Target, a type II toxin-antitoxin system VapC family toxin from the TACK group: MRLVLDTSFLLELRKGKYSDLLREESVDVGDVGISILSLYELLVGAYYLREKGDYSELLWLDSLLRWVSIYPLDEEGIRLAAQLKANSMRRGDVYPDMDLLIATSVRPSKILTCDEDHERMRDELREHGIEVVMCGKGHRGKRDA
Starting binder, a 78-residue minibinder: GVDREGAERLLRAFEAVGDDSPEAEKREVKRQFRDFLRREAERTSDPEDRAYYRDLADNVDSYSIRALGIIVLLRFIS

Computed backbone of the complex, before any changes:
């Protein structure tokens, strides 16, 4: 079982949110990582700041890669994403490519995400060994009273 | 703000210790992080940050070293 951290979750964790969700979901996993597509998304932002003379995000990303694995796309994941994409098109509720490819790149897996597009995919992804864990839904602070 | 130099020292300490390291080594870096968090909780004027630092400090022992390293990097080094 591998734990995939989506870009949306990483951004919220940087703001000091959902540390308890990371703790709970990282128990008994074999590895923690990000999709190569999430790395791409982070690099776009880092290079945008570098164009303004700010190298801090590139240095930060180098450090991140010591803590997380990078999960490549593979043919099995691409074929599943294509199947789910086509099904969504037939329903008229089209799944975005980036979110879909990120979600199908690792199986079996859990994906920590705050992106509502992943929530839309939850039931179909579960059928293929991919568990979507959403920020805030039943986990918004583990709340208390 | 946050003590950036202190956070960078913590990240290096976590890099030197893995989840397979002896329990004494893991306990020491977790103690260092707990102490850091409690100091930051006293220094901050933001009540949301204060609650976050205190909650994390109280539960640091239940996190893996990898999870703590990710948190230090993401929350305190950016």

The binder meets a patch of the target built mostly from helices. Greasy residues (L10, L13, L22, W60, L64, W67) sit among charged ones (R14, K15, D20, R23, R66), with D31, V32 and V68 alongside. In the starting design, helix 1 of the binder places L11, F14 and E15 against the target's W67, and E15 also forms a salt bridge with the target's R66. Y52 on helix 3 and Y63 in the following loop reach the target's S19. Helix 4 supplies the longest run of contacts, from R66 to L74. Nothing here is measured in a laboratory: the structures and the verdict on each mutation are all computed.

### Trial 1: R66E, G69S, L74M

**Problem:** Three mutations enter helix 4 together. The binder's R66 forms a salt bridge with the target's D31 and rests on V32, G69 lies lightly against W67, and L74 nestles among L10, L13, R14 and W60. What happens when all three change?

**Solution:** The variant is predicted to bind far more weakly, so the starting design remains the current lead. The model settles on no reliable placement for any of the three new side chains. One likely factor is E66, which brings a negative charge towards the negative D31, but the trial cannot divide the blame.

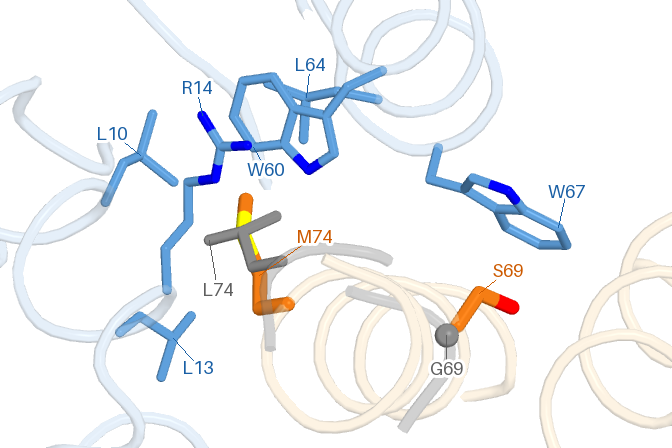
Close-up of L74M and G69S, old side chains gray and new ones orange, with the target's L10, L13, R14, W60, L64 and W67 in blue. Each close-up shows one of several predicted models, with close polar atoms joined by dashes; some don't hold up in repeat predictions, and the text doesn't count them.

### Trial 2: R75L

**Problem:** R75, near the end of helix 4, makes only light contact with the target's L13, R14, K15 and G16. Can an uncharged, greasy leucine take its place?

**Solution:** Binding is predicted to be far worse, and the current lead stands. L75 has no dependable position in the model. Leucine lacks arginine's charge and hydrogen-bonding ability, which may matter here, though such light contacts do not readily explain so large a drop.

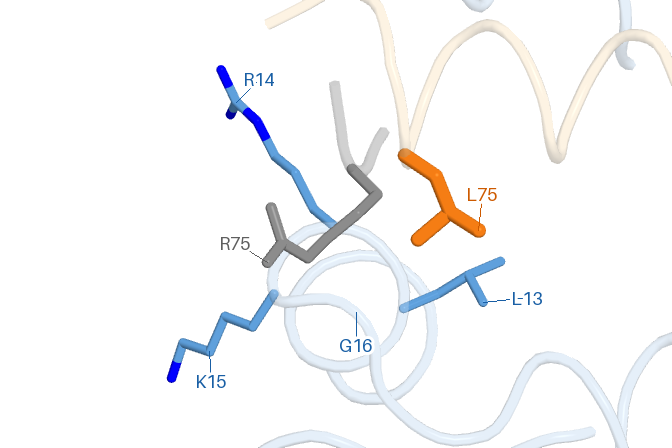
Close-up of R75L with the target's L13, R14, K15 and G16.

### Trial 3: G69M

**Problem:** G69 sits mid-helix 4, just brushing the target's W67. Does a long, flexible methionine make more of that tryptophan?

**Solution:** M69 does press against W67, yet the design is predicted to bind far more weakly than the current lead, which is kept. The binder's F14 loses its contact with W67, R66 loses its salt bridge with D31, and L73 trades W60 for W67. I70 gains V32. The likely reason is bulk: a side chain where glycine has none appears to displace better-placed neighbours.

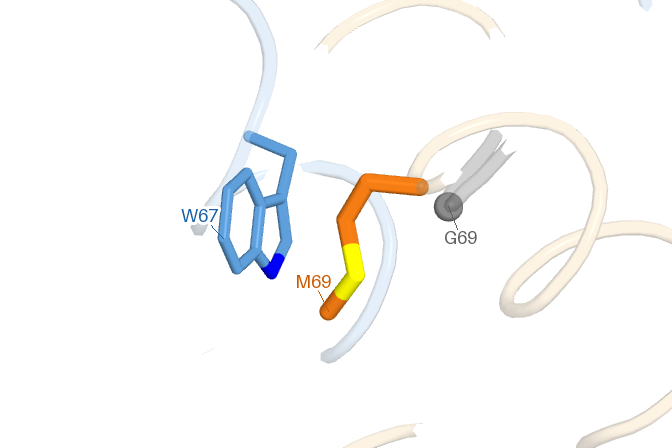
Close-up of G69M with the target's W67.

### Trial 4: Y63P

**Problem:** Y63 lies in the loop between helices 3 and 4. Its side chain hydrogen-bonds to the backbone of the target's S19 and rests against S19 and R23. What if it becomes proline?

**Solution:** The prediction is far weaker binding, and the mutation is not carried forward. P63 has no trustworthy pose. Proline has neither an aromatic ring nor a hydroxyl, so it probably cannot replace what tyrosine offers S19 and R23.

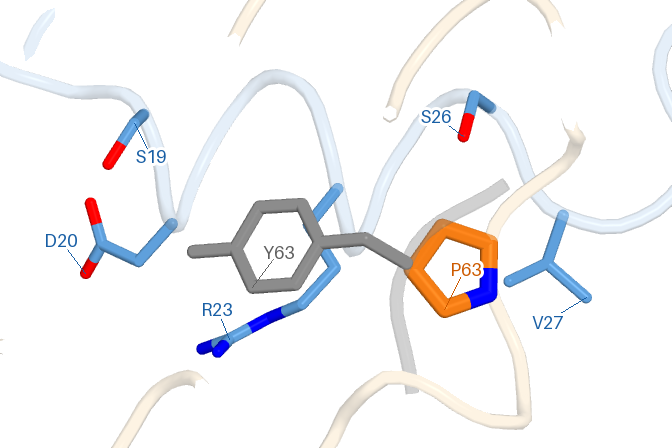
Close-up of Y63P with the target's S19, D20, R23, S26 and V27.

### Trial 5: R66E

**Problem:** Here the charge reversal at R66 is tried alone. In the current lead, this helix 4 arginine pairs with the target's D31 and touches V32. How much depends on its charge?

**Solution:** With E66 the binder is predicted to bind far worse, so R66 stays. The glutamate still touches V32, but now holds a negative charge close to D31; the binder's L74 also loses the target's L10. Repulsion in place of a salt bridge is the likely cause.

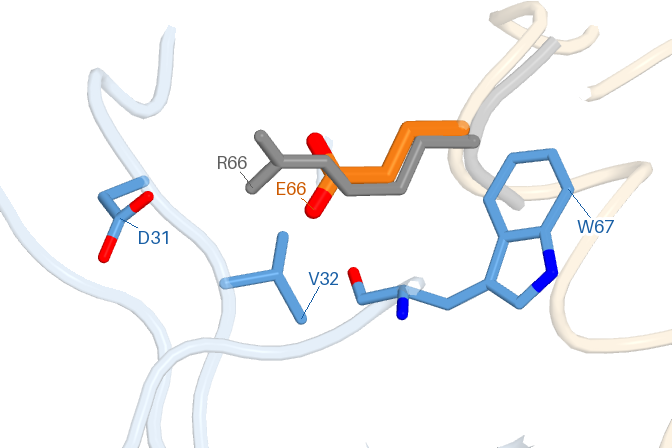
Close-up of R66E with the target's D31, V32 and W67.

### Trial 6: Y63W

**Problem:** Y63 in the loop bonds to the backbone of the target's S19 and leans on S19 and R23. Tryptophan keeps an aromatic ring but is larger and has no hydroxyl. Is aromaticity enough?

**Solution:** It seems not: this variant is predicted to bind far more weakly, and the current lead is unchanged. The model gives W63 no firm placement. The extra size or the missing hydroxyl may be responsible.

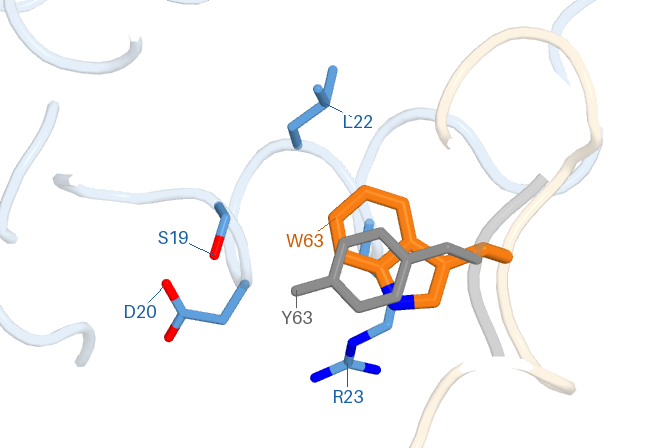
Close-up of Y63W with the target's S19, D20, L22 and R23.

### Trial 7: A67T

**Problem:** A67 on helix 4 rests against the target's L22. Threonine is somewhat larger and adds a hydroxyl. Does that help beside a leucine?

**Solution:** The mutation is predicted to make binding worse, plainly but less drastically than a far weaker result, and A67 is retained. T67 still touches L22. Around it, R66 gains a hydrogen bond to the backbone of V32, while Y63 loses both its bond to S19's backbone and its packing there, and I71 shifts from L22 to S19. A polar group facing a greasy leucine is a plausible reason.

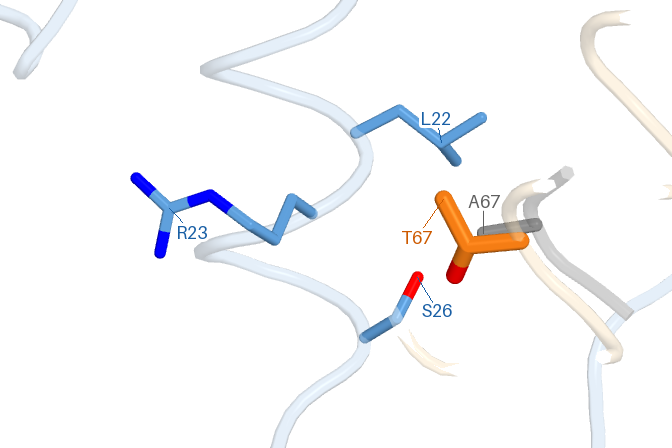
Close-up of A67T with the target's L22, R23 and S26.

### Trial 8: L56Q, Y63D, R66M

**Problem:** Three mutations arrive at once. L56 on helix 3 lightly touches the target's S19; Y63 bonds to S19's backbone and contacts S19 and R23; R66 bridges to D31 and touches V32. Can glutamine, aspartate and methionine stand in?

**Solution:** Together they are predicted to bind far more weakly, and none is kept. None of the new residues has a dependable pose. Uncharged M66 cannot form the salt bridge with D31, a probable contributor, but the separate effects remain unknown.

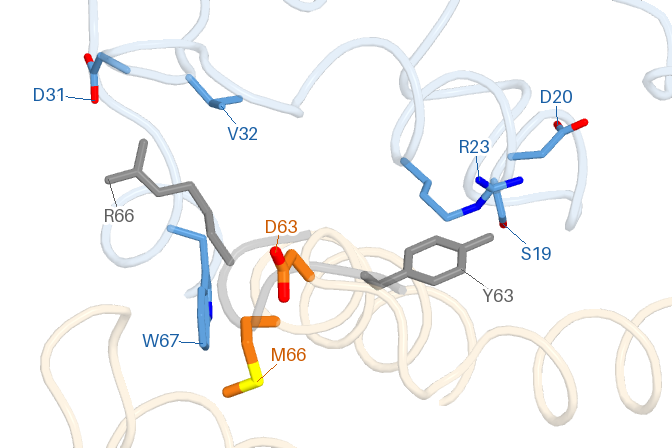
Close-up of Y63D and R66M, the variant laid onto the earlier design's pose, with the target's S19, D20, R23, D31, V32 and W67.

### Trial 9: Y63W, R66F, A67L

**Problem:** Now Y63, which bonds to S19's backbone and touches S19 and R23, becomes tryptophan. R66, salt-bridged to the target's D31 and resting on V32, becomes phenylalanine. A67, against L22, becomes leucine. Does a greasier, more aromatic surface suit this site?

**Solution:** The trio is predicted to bind far worse than the current lead, which stays. Contacts are not lacking: W63 touches S19 and R23, F66 touches V32 and W67, and L67 reaches L22 and S26. But Y63's hydrogen bond and R66's salt bridge are gone, Y52 loses its bond to S19, and the binder's D55 lies near the like-charged D20. Lost polar pairing probably outweighs the added greasy contact, though no single mutation can be blamed.

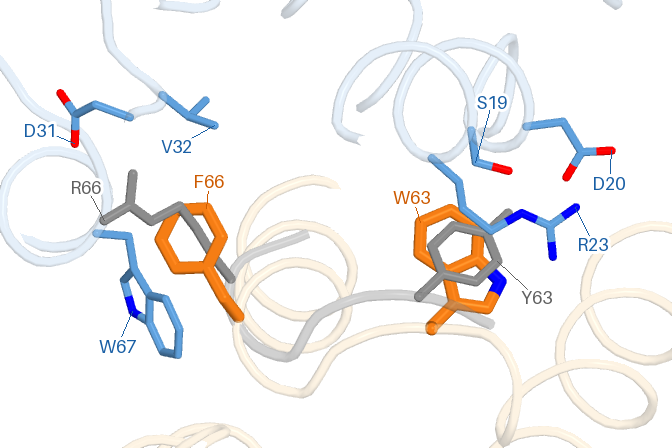
Close-up of Y63W and R66F with the target's S19, D20, R23, D31, V32 and W67.

### Trial 10: I77L

**Problem:** I77 lies in the tail after helix 4 and makes no steady contact with the target. Leucine has the same size and greasiness in a different shape. Does the swap register?

**Solution:** It does: the variant is predicted to bind better and becomes the current lead, carrying I77L forward. L77 only grazes the target's W60, which is too little to explain the gain.

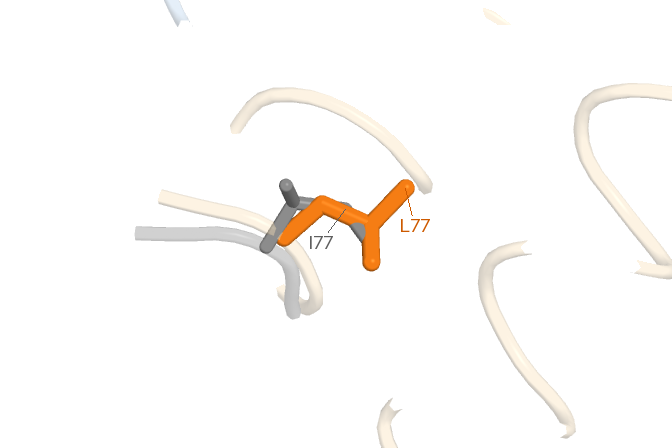
Close-up of I77L, with no target residue close enough to be drawn.

### Trial 11: A67L

**Problem:** A67 on helix 4 touches the target's L22. With leucine introduced there alone, does a larger greasy side chain fit?

**Solution:** Binding is predicted to be tighter, so A67L joins I77L in the current lead. L67 covers both L22 and S26. Y63 gains a hydrogen bond to S19's side chain and R66 touches W67, while Y52 exchanges its bond to S19 for packing and the binder's L74 loses the target's L10. Greater greasy contact with L22 is the likely benefit.

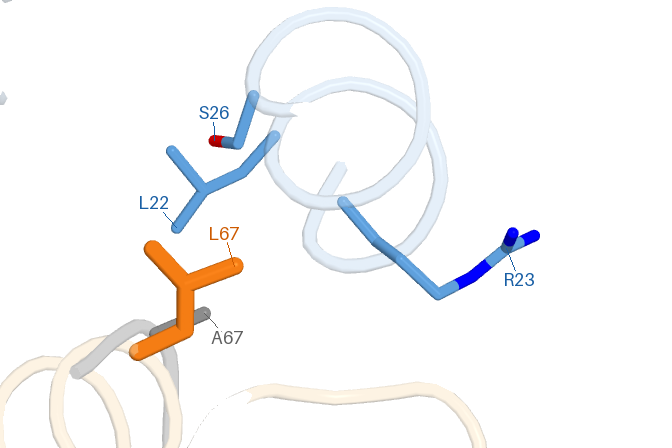
Close-up of A67L with the target's L22, R23 and S26.

### Trial 12: S62G

**Problem:** S62, at the end of helix 3, rests against the target's R23. Does removing its small side chain matter?

**Solution:** Hardly: predicted binding is about the same, and the current lead keeps S62. G62 only skims R23, while N59 now touches that arginine, which may compensate.

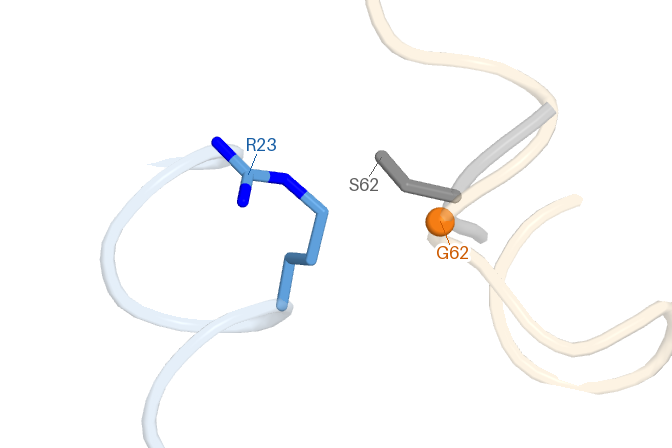
Close-up of S62G with the target's R23.

### Trial 13: V2I

**Problem:** V2 sits in the loop at the start of the chain, without steady contact with the target. Does isoleucine, slightly larger and equally greasy, change anything?

**Solution:** No real difference is predicted, and V2 remains in the current lead. I2 makes no steady contact either, as one would expect from so similar a residue away from the target.

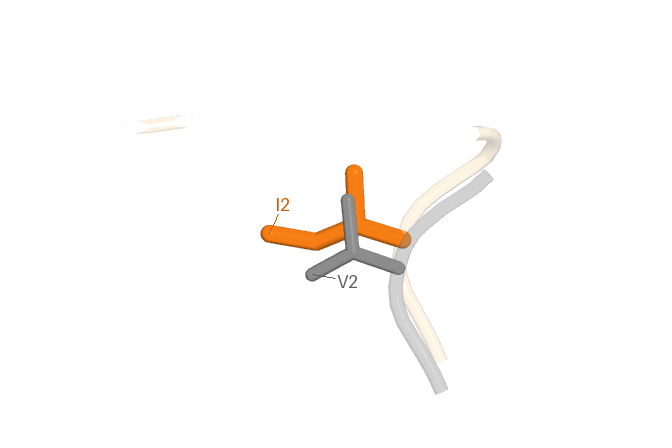
Close-up of V2I, with no target residue close enough to be drawn.

### Trial 14: L10V, S62G, V72A

**Problem:** The binder's L10 on helix 1 and V72 on helix 4 have no steady target contact, while S62 touches R23. What do these three reductions in size do together?

**Solution:** The combination is predicted to bind more tightly, and all three mutations enter the current lead. V10 and A72 still make no steady contact, and G62 barely meets R23. Elsewhere, R75 gains a hydrogen bond to the backbone of R14 and contacts K15 and G16, while L73 gives up W60, including its backbone hydrogen bond. S62G alone was neutral, so the gain probably needs L10V, V72A or the combination; the contacts do not say which.

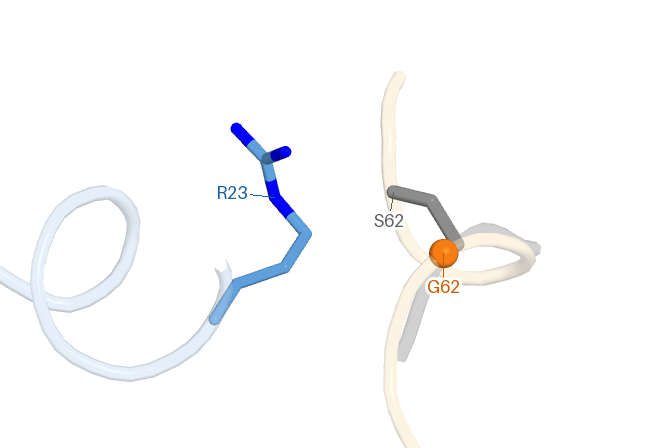
Close-up of S62G with the target's R23.

### Trial 15: G69L

**Problem:** G69 on helix 4 brushes the target's W67. Is a branched, greasy leucine welcome there?

**Solution:** The design is predicted to bind far more weakly, and G69 stays. L69 packs against W67, but the binder's L11 and F14 both lose that tryptophan. Crowding by the added bulk is the likely explanation.

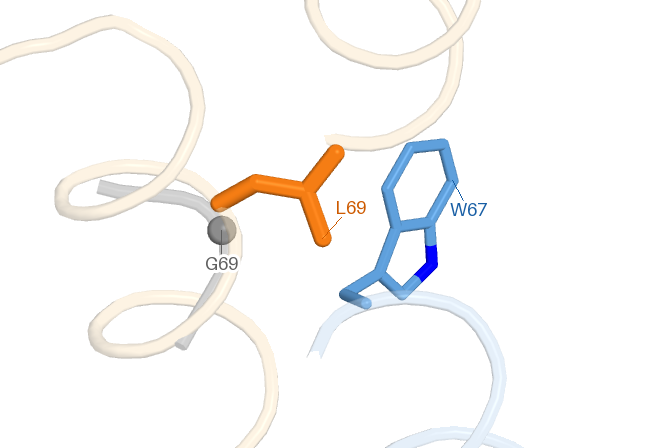
Close-up of G69L with the target's W67.

### Trial 16: R75L

**Problem:** In the current lead, R75 hydrogen-bonds to the backbone of the target's R14 and packs against K15 and G16. Can leucine serve in this new setting?

**Solution:** Far worse binding is predicted, and R75 is kept. L75 lightly touches L13, R14 and G16. Y52 regains a bond to S19 and I70 meets W67, but Y63 loses its bond to D20's backbone and S78 its bond to R14. Leucine's side chain cannot make R75's hydrogen bond, a likely part of the loss.

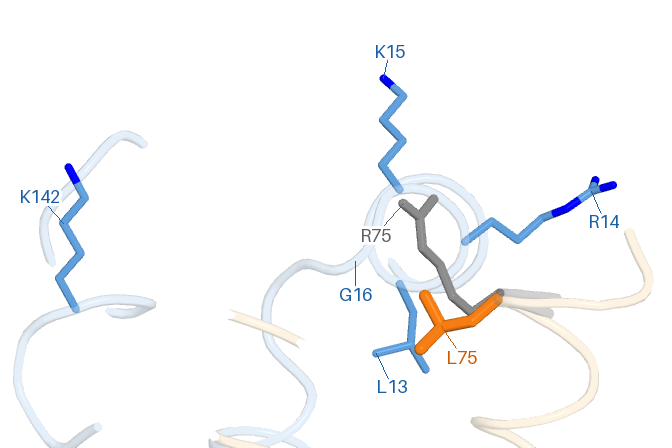
Close-up of R75L with the target's L13, R14, K15, G16 and K142.

### The final design and what this target wants

The best design carries I77L, A67L, L10V, S62G and V72A, and is predicted to bind far better than the start: GVDREGAERVLRAFEAVGDDSPEAEKREVKRQFRDFLRREAERTSDPEDRAYYRDLADNVDGYSIRLLGIIALLRFLS

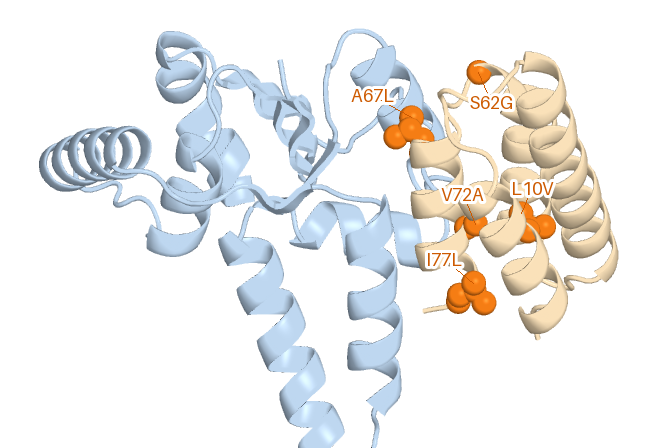
The whole final complex, target pale blue and binder pale orange, with side chains that differ from the start as orange spheres.

The predictions favor a binder that pairs greasy packing with a few well-placed polar contacts. Position 66 wants a positive charge facing the target's D31: glutamate alone is far worse, while methionine and phenylalanine fail only in company, so their own effects are uncertain. Position 63 wants tyrosine, which combines an aromatic ring with hydrogen bonds around S19 and D20; neither proline nor tryptophan replaces it. Position 75 wants arginine, since leucine fares far worse in both settings.

Position 67 favors a greasy side chain large enough to cover L22 and reach S26: leucine improves on alanine, and threonine falls below it. Position 69 should stay glycine. Methionine and leucine both touch W67 there, yet cost the binder other contacts; serine was tried only alongside other mutations. L11 and F14 supply the greasy contact with W67, and L74 fills the area around L10, L13, R14 and W60, though none of these three is tested alone.

Away from the main contacts, small changes can be neutral, like V2I, or helpful without a visible cause, like I77L. The main things to avoid are negative charge near D31, bulk at position 69, and trading hydrogen bonds or salt bridges for greasy surface alone.